The target is a RimJ/RimL family protein N-acetyltransferase from Amycolatopsis.

Target sequence: MDFPVGYDASADGLLLRRYRVADVPSLVANGRDAETRAFMAGPPAEPTTKGMLEWVREAGSRPSPDPDRLSYAVADPATDELLAGVVIHVTRRRDVAELVFWVCEDVRDRGVGTRVARASSELCFSRGIHRVELVIRPDDVRSRHLAKAVGFQCEAHLREVLPGSGFSFGSNAGRQDGELWARLRTDA

Starting binder: MLTEEDIDEILFEALEQGEYILYFRNPEDFDFVSKYLAKSGFTYKYIYDEKTKTITIFAKLKD

The two are predicted to dock like this:
Amino acid sequence: MDFPVGYDASADGLLLRRYRVADVPSLVANGRDAETRAFMAGPPAEPTTKGMLEWVREAGSRPSPDPDRLSYAVADPATDELLAGVVIHVTRRRDVAELVFWVCEDVRDRGVGTRVARASSELCFSRGIHRVELVIRPDDVRSRHLAKAVGFQCEAHLREVLPGSGFSFGSNAGRQDGELWARLRTDA
Amino acid sequence: MLTEEDIDEILFEALEQGEYILYFRNPEDFDFVSKYLAKSGFTYKYIYDEKTKTITIFAKLKD
């Protein structure tokens, strides 16, 4: 499954591209929130200019160290400003992908998350993915509305599928339940 | 022609070496590079060598 370096999602008002060094100030600002930093995926990084520069180098690698994990910066096509980030994880079944994404704090509540999920799903479908998945906390009302708006359906409650939020002692402390949401290429 | 991606690669190599020094001769490249560094969280100083007609930028990460 070959994914492009960049993807023109202008129908959704978005551009998916490699991360750039110019994204570093925004990544530092957003990365101060530990929850957001956890959704950035890839190597752990300190929310400093150096830490995020190192993260950008790793996330922008081509060929990727993990060819089944595609990391995209999500930018405004007109200004090239960073709006969000998304990771597409292609599963061992090769036609199923999971999306993990985050939205920059200053553009939250402007429909960016919905547009990211839609554009990323369409990219996946165009690359031969049949099924796109999200795992959402049951109490995350905003993300559940986003999933419905894009056309995902809730299929299951998964016990302790998510790592704990925030800072915690031990790698497995405070694991959380999630709902499995899916959208199929054949859905309307 | 010099691109933002070219600058990114130079800066990634400089991370390994611990020094952020860039060399070029074209004044248009200087304007492009300096603006990109400033918006990317760097501060910089520069010198010009009239014998080699080379501009050297010494960049530092912003805290």

Every structure and binding outcome here comes from computation, not measurement.

## Design 1

L15→A + E16→L + Y36→L sharply reduces predicted binding relative to the start, our first reference (the best design so far). The variant cannot be placed reliably. In the reference's first helix, L15 rests against target L53 and E54, and E16 grazes target R57. In its second helix, Y36 touches and hydrogen-bonds to target V21 and A22. Alanine offers less hydrophobic surface and leucine lacks tyrosine's hydroxyl, so either could contribute.

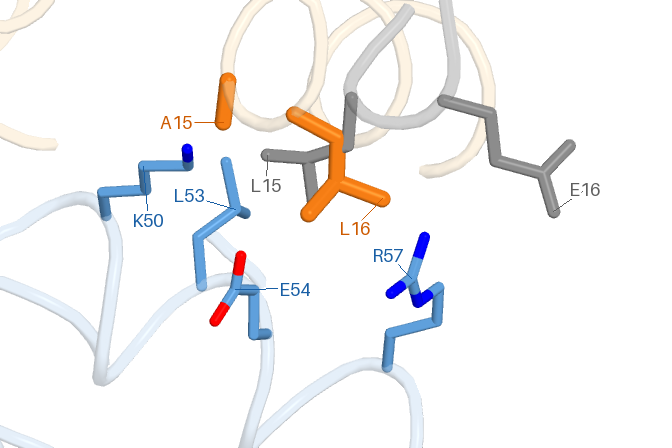
L15→A + E16→L overlaid on the reference pose near target K50, L53, E54 and R57, with old side chains gray, new ones orange and target residues blue. Here and below, any dashes link polar atoms that lie close in one sampled model; the text goes by what most predictions agree on, which may be fewer bonds.

## Design 2

The binder is altered by D8→L + Y36→F + K39→E, and its predicted grip loosens greatly. No dependable pose emerges. In the reference, first-helix D8 hydrogen-bonds to the backbone of target V21, and second-helix K39 lies against target A22. The swaps remove the hydrogen-bonding groups at 8 and 36 and reverse the charge at 39, so the cause remains open.

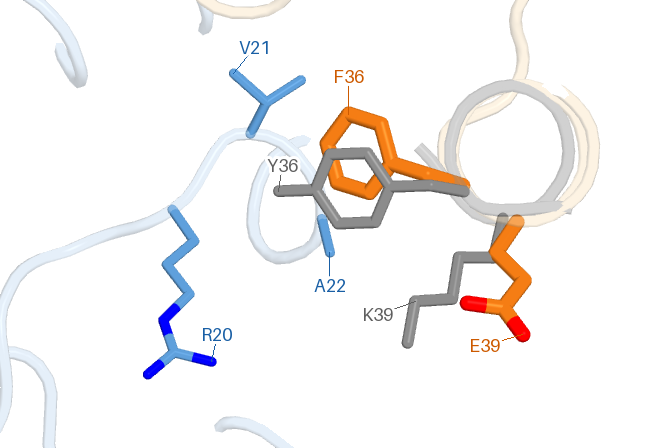
Y36→F + K39→E overlaid on the reference pose near target R20, V21 and A22.

## Design 3

The L15→I variant shows better predicted binding and becomes the reference. Isoleucine keeps leucine's contacts with target L53 and E54 and adds K50 and R57, while the backbone of binder F12 gains a hydrogen bond to R57. The two side chains are the same size, so shape is the likely explanation: branching nearer the backbone seems to suit this stretch of target helix.

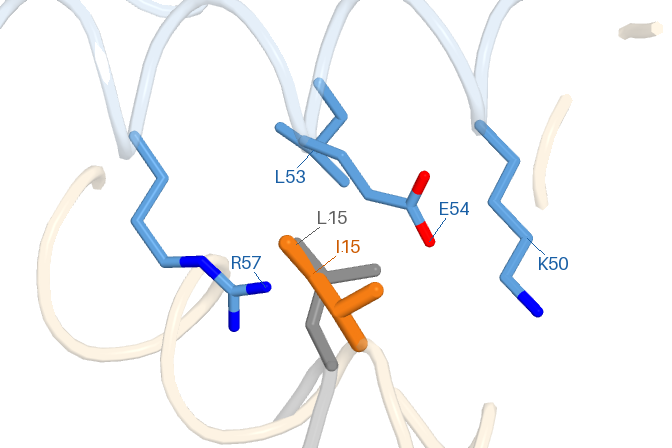
L15→I beside target K50, L53, E54 and R57.

## Design 4

When E4→I + F12→L + E16→D enters the first helix, predicted binding improves, and all three swaps carry forward. D16 forms a salt bridge with target R57 where E16 had no steady contact, although it also approaches the like-charged target E54. L12 retains phenylalanine's contacts with target V21, L53, V56 and R57. I4 gives up a salt bridge to target R20 but removes a negative charge near target D80. On the binder's strands, F42 replaces Y20 against target L53. No single swap can take the credit.

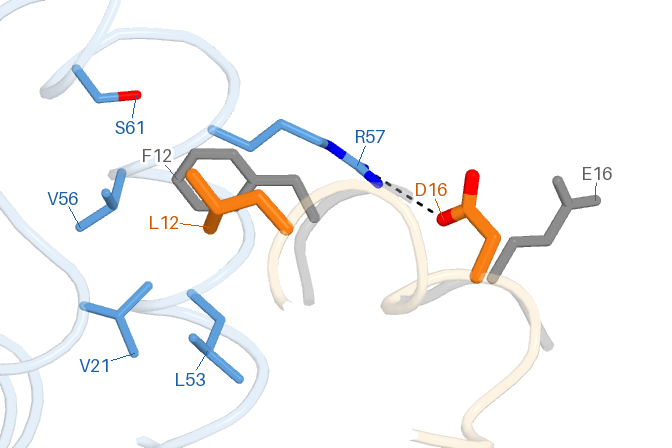
F12→L + E16→D among target V21, L53, V56, R57 and S61.

## Design 5

With E5→W + D16→Y + L61→W, predicted binding deteriorates badly. First-helix W5 reaches target R18 and R20, where glutamate had no lasting contact. Y16 trades the salt bridge for hydrogen bonds to target E54 and R57. On the binder's third strand, W61 adds target L53 to leucine's contacts with T49 and K50. Touching more of the target does not guarantee a better design.

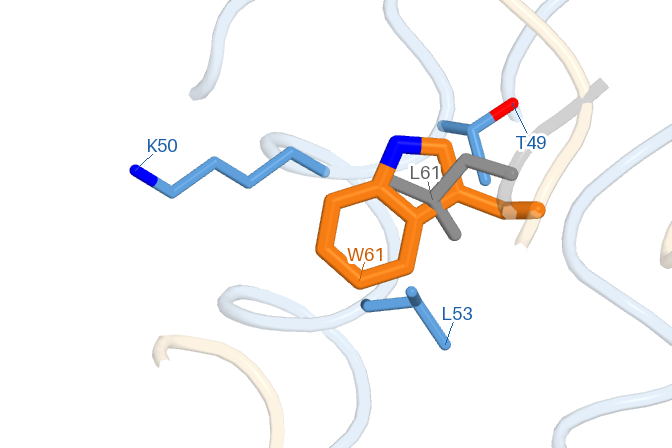
L61→W beside target T49, K50 and L53.

## Design 6

The predicted effect of E13→N + A14→S + L61→I is stronger engagement, making this the new reference. First-helix positions 13 and 14 have no steady target contact before or after. I61 touches target T49 and K50 just as leucine did, and binder D63 loses a hydrogen bond to T49. These contacts do not explain the gain.

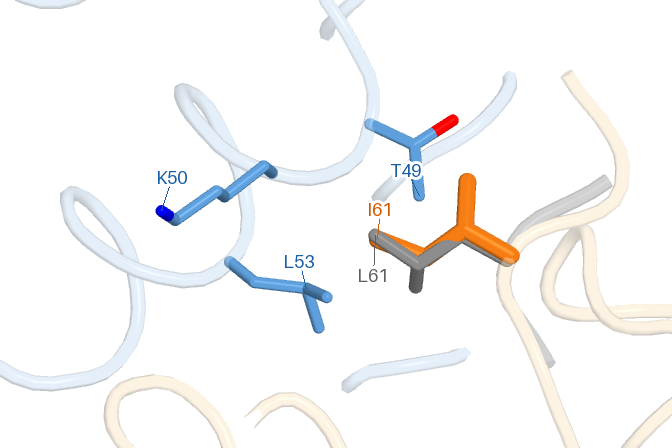
L61→I beside target T49, K50 and L53.

## Design 7

After I15→V + N26→S + K51→E, the predicted grip stays about the same, so the reference stands. Binder positions 26 and 51 lie in loops, with no steady target contact. V15 keeps target K50, L53 and E54 but loses R57, while binder Y36 regains a hydrogen bond to target V21. Valine branches like isoleucine, which may be why it is tolerated.

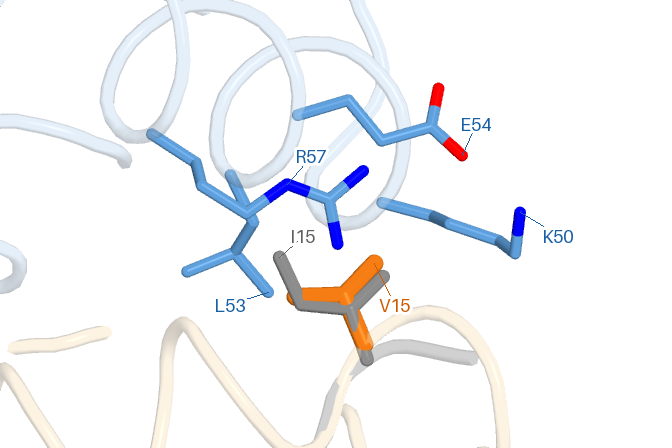
I15→V beside target K50, L53, E54 and R57.

## Design 8

The I61→W variant shows poorer predicted binding. Tryptophan keeps target T49 and K50 and adds L53, and binder F42 gains target V21. However, the salt bridge from binder D16 to target R57 disappears. The large ring may shift the binder enough to disturb that pairing.

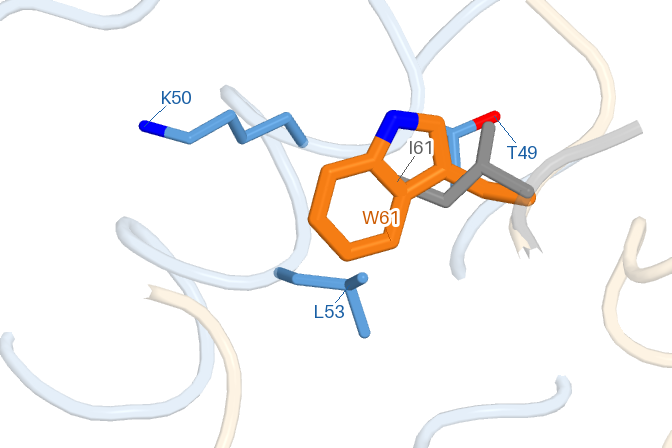
I61→W beside target T49, K50 and L53.

## Design 9

Introducing I4→K + I15→L + L22→V weakens predicted binding severely. Where I4 leaned on target R20, lysine puts a like charge, despite bridging to target D80. L15 loses target K50, consistent with the preference in design 3. Binder position 22, on the first strand, has no steady contact either way, though an effect on the fold is possible.

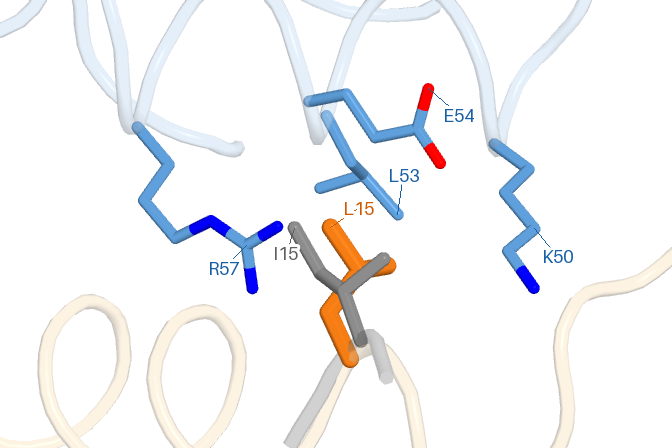
I15→L beside target K50, L53, E54 and R57.

## Design 10

For L12→I + I15→F + Y36→K, predicted binding falls far below the reference. The model settles on no trustworthy arrangement. Three interface residues change together: L12 and I15, which both meet target L53 and R57, and Y36, which hydrogen-bonds to target A22. Altered branching, extra bulk or the lost aromatic ring could each matter.

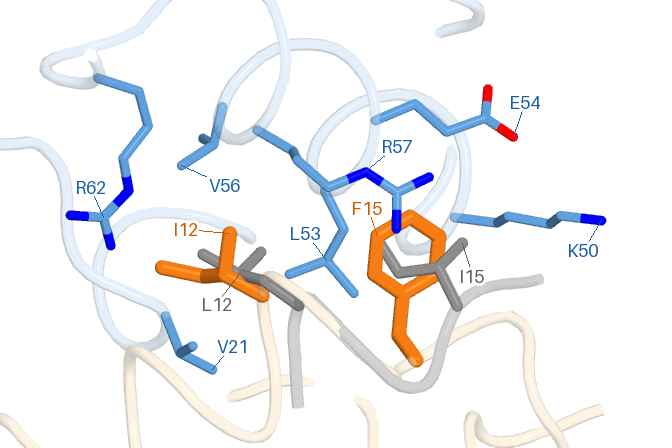
L12→I + I15→F near target V21, K50, L53, E54, V56 and R57.

## Design 11

Y36→I greatly reduces predicted engagement. Tyrosine lay against target A22 and hydrogen-bonded to its backbone, whereas isoleucine makes no steady contact. Binder K39 also loses A22, and binder D16 loses its salt bridge to target R57. This lone swap suggests that tyrosine's reach and hydroxyl help position the whole binder, and it fits the losses in designs 1, 2 and 10.

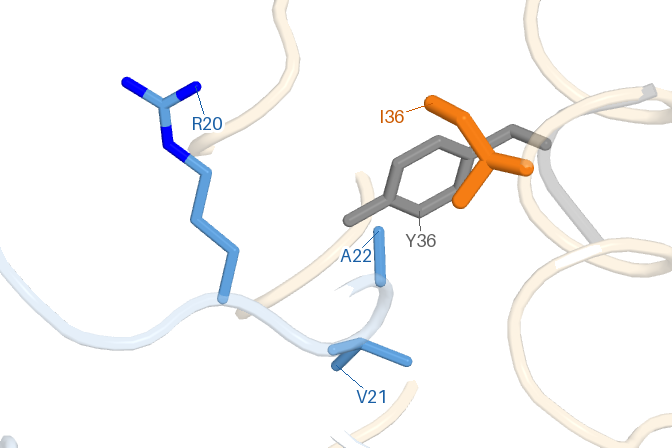
Y36→I beside target R20, V21 and A22.

## Design 12

I61→F loosens the predicted grip. Like tryptophan, phenylalanine adds target L53 to T49 and K50, and binder F42 reaches target V21. Binder K62 and D63 even gain hydrogen bonds to T49. Yet the bridge from binder D16 to target R57 breaks again, strengthening the inference that a ring at 61 unsettles the interface elsewhere.

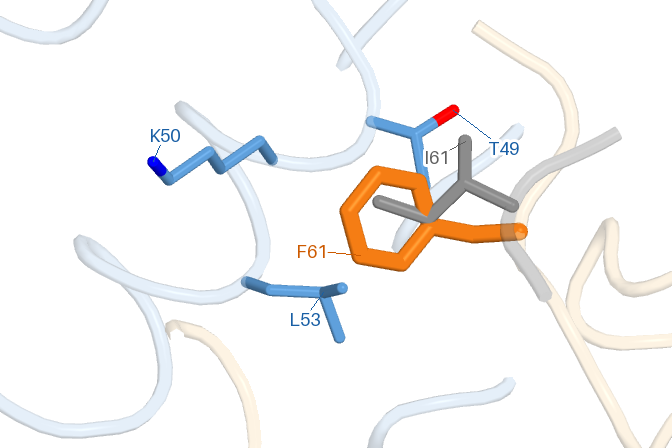
I61→F beside target T49, K50 and L53.

## Design 13

The D8→M + K39→R + I61→Y variant shows much poorer predicted binding. Its position on the target is uncertain. Methionine cannot reproduce D8's hydrogen bond to the backbone of target V21, and tyrosine brings another ring to 61. Arginine preserves the charge of K39, next to target A22, but its effect cannot be separated.

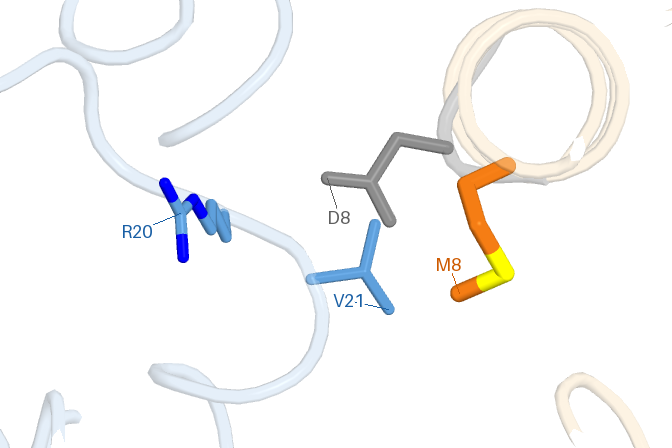
D8→M overlaid on the reference pose near target R20 and V21.

## Design 14

When D8→E + I15→D + D16→Q is introduced, predicted binding weakens markedly. E8 keeps the hydrogen bond to target V21 and adds a salt bridge to target R20, as does binder E5. But D15 and Q16 make no steady contacts, giving up isoleucine's fit and the bridge to target R57. A carboxylate is a poor partner for target L53 and E54, so these losses probably outweigh the gains.

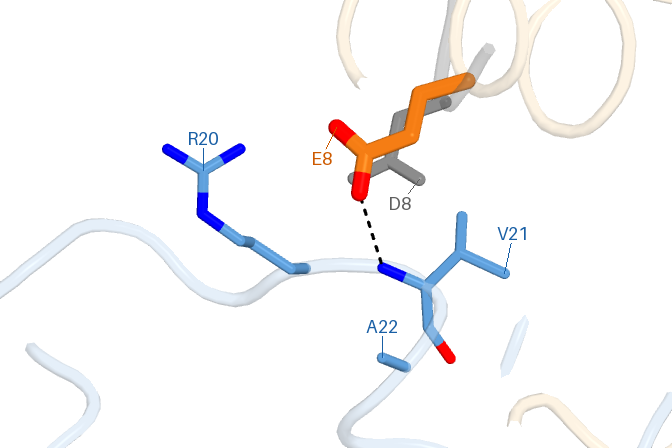
D8→E beside target R20, V21 and A22.

## Design 15

With I4→T + K39→Y + F42→L, predicted binding deteriorates steeply. T4 no longer holds contact with target R20, while Y39 still touches target A22. On the binder's second strand, F42 sat against target L53, but leucine only skims V21, T49 and L53. Binder I61 also loses T49. Reduced hydrophobic contact is a plausible cause.

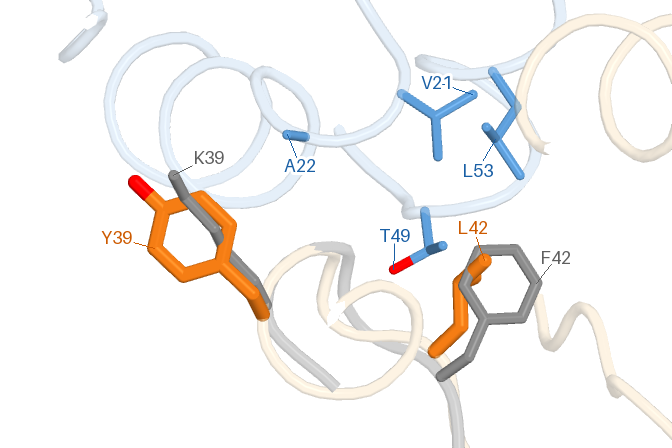
K39→Y + F42→L near target V21, A22, T49 and L53.

## Design 16

The predicted effect of D8→I + D16→Q + I61→H is far weaker engagement. No convincing pose is found. The swaps remove the carboxylates that meet target V21 and R57 and put a ring at 61, repeating features of earlier weaker designs without isolating any.

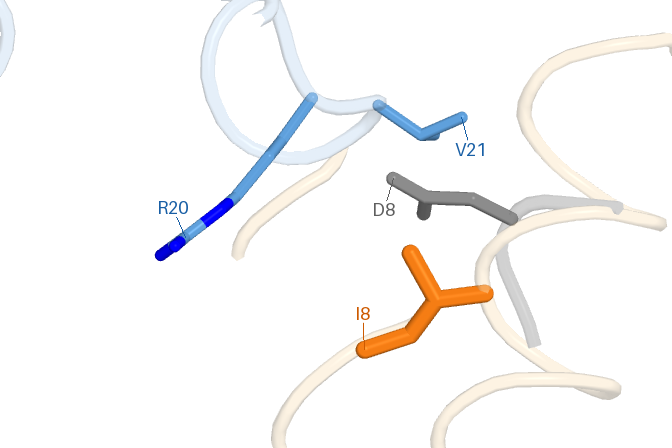
D8→I overlaid on the reference pose near target R20 and V21.

## What the target wants

Design 6 is the best overall, with a confidently modelled interface and far better predicted binding than the start. It carries E4→I + F12→L + E13→N + A14→S + L15→I + E16→D + L61→I.

Final binder: MLTIEDIDEILLNSIDQGEYILYFRNPEDFDFVSKYLAKSGFTYKYIYDEKTKTITIFAKIKD

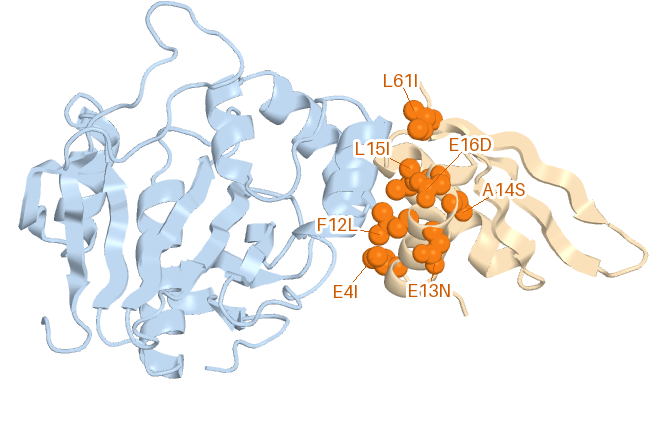
The final complex, with the target pale blue, the binder pale orange and side chains that differ from the start as orange spheres.

The predictions favor compact hydrophobic side chains on the binder's first helix: L11 against target V21, L12 spanning V21, L53, V56 and R57, and I15 amid K50, L53, E54 and R57. At 15, isoleucine beats leucine, and valine appears tolerated. Binder S40 and F42 add contacts with target V21 and L53 respectively, and I4 leans on target R20.

Polar groups appear to orient this patch. The strongest evidence is for binder Y36, which hydrogen-bonds to the backbone of target A22, with K39 alongside. Carboxylates also look favorable at binder position 8, for the backbone of target V21, and at 16, for target R57, though neither position is changed alone.

At binder position 61, against target T49 and K50, the predictions favor an aliphatic side chain such as isoleucine. They argue against aromatic rings there, against replacing Y36 and, less directly, against a negative charge at 15 or a hydrophobic residue at 8.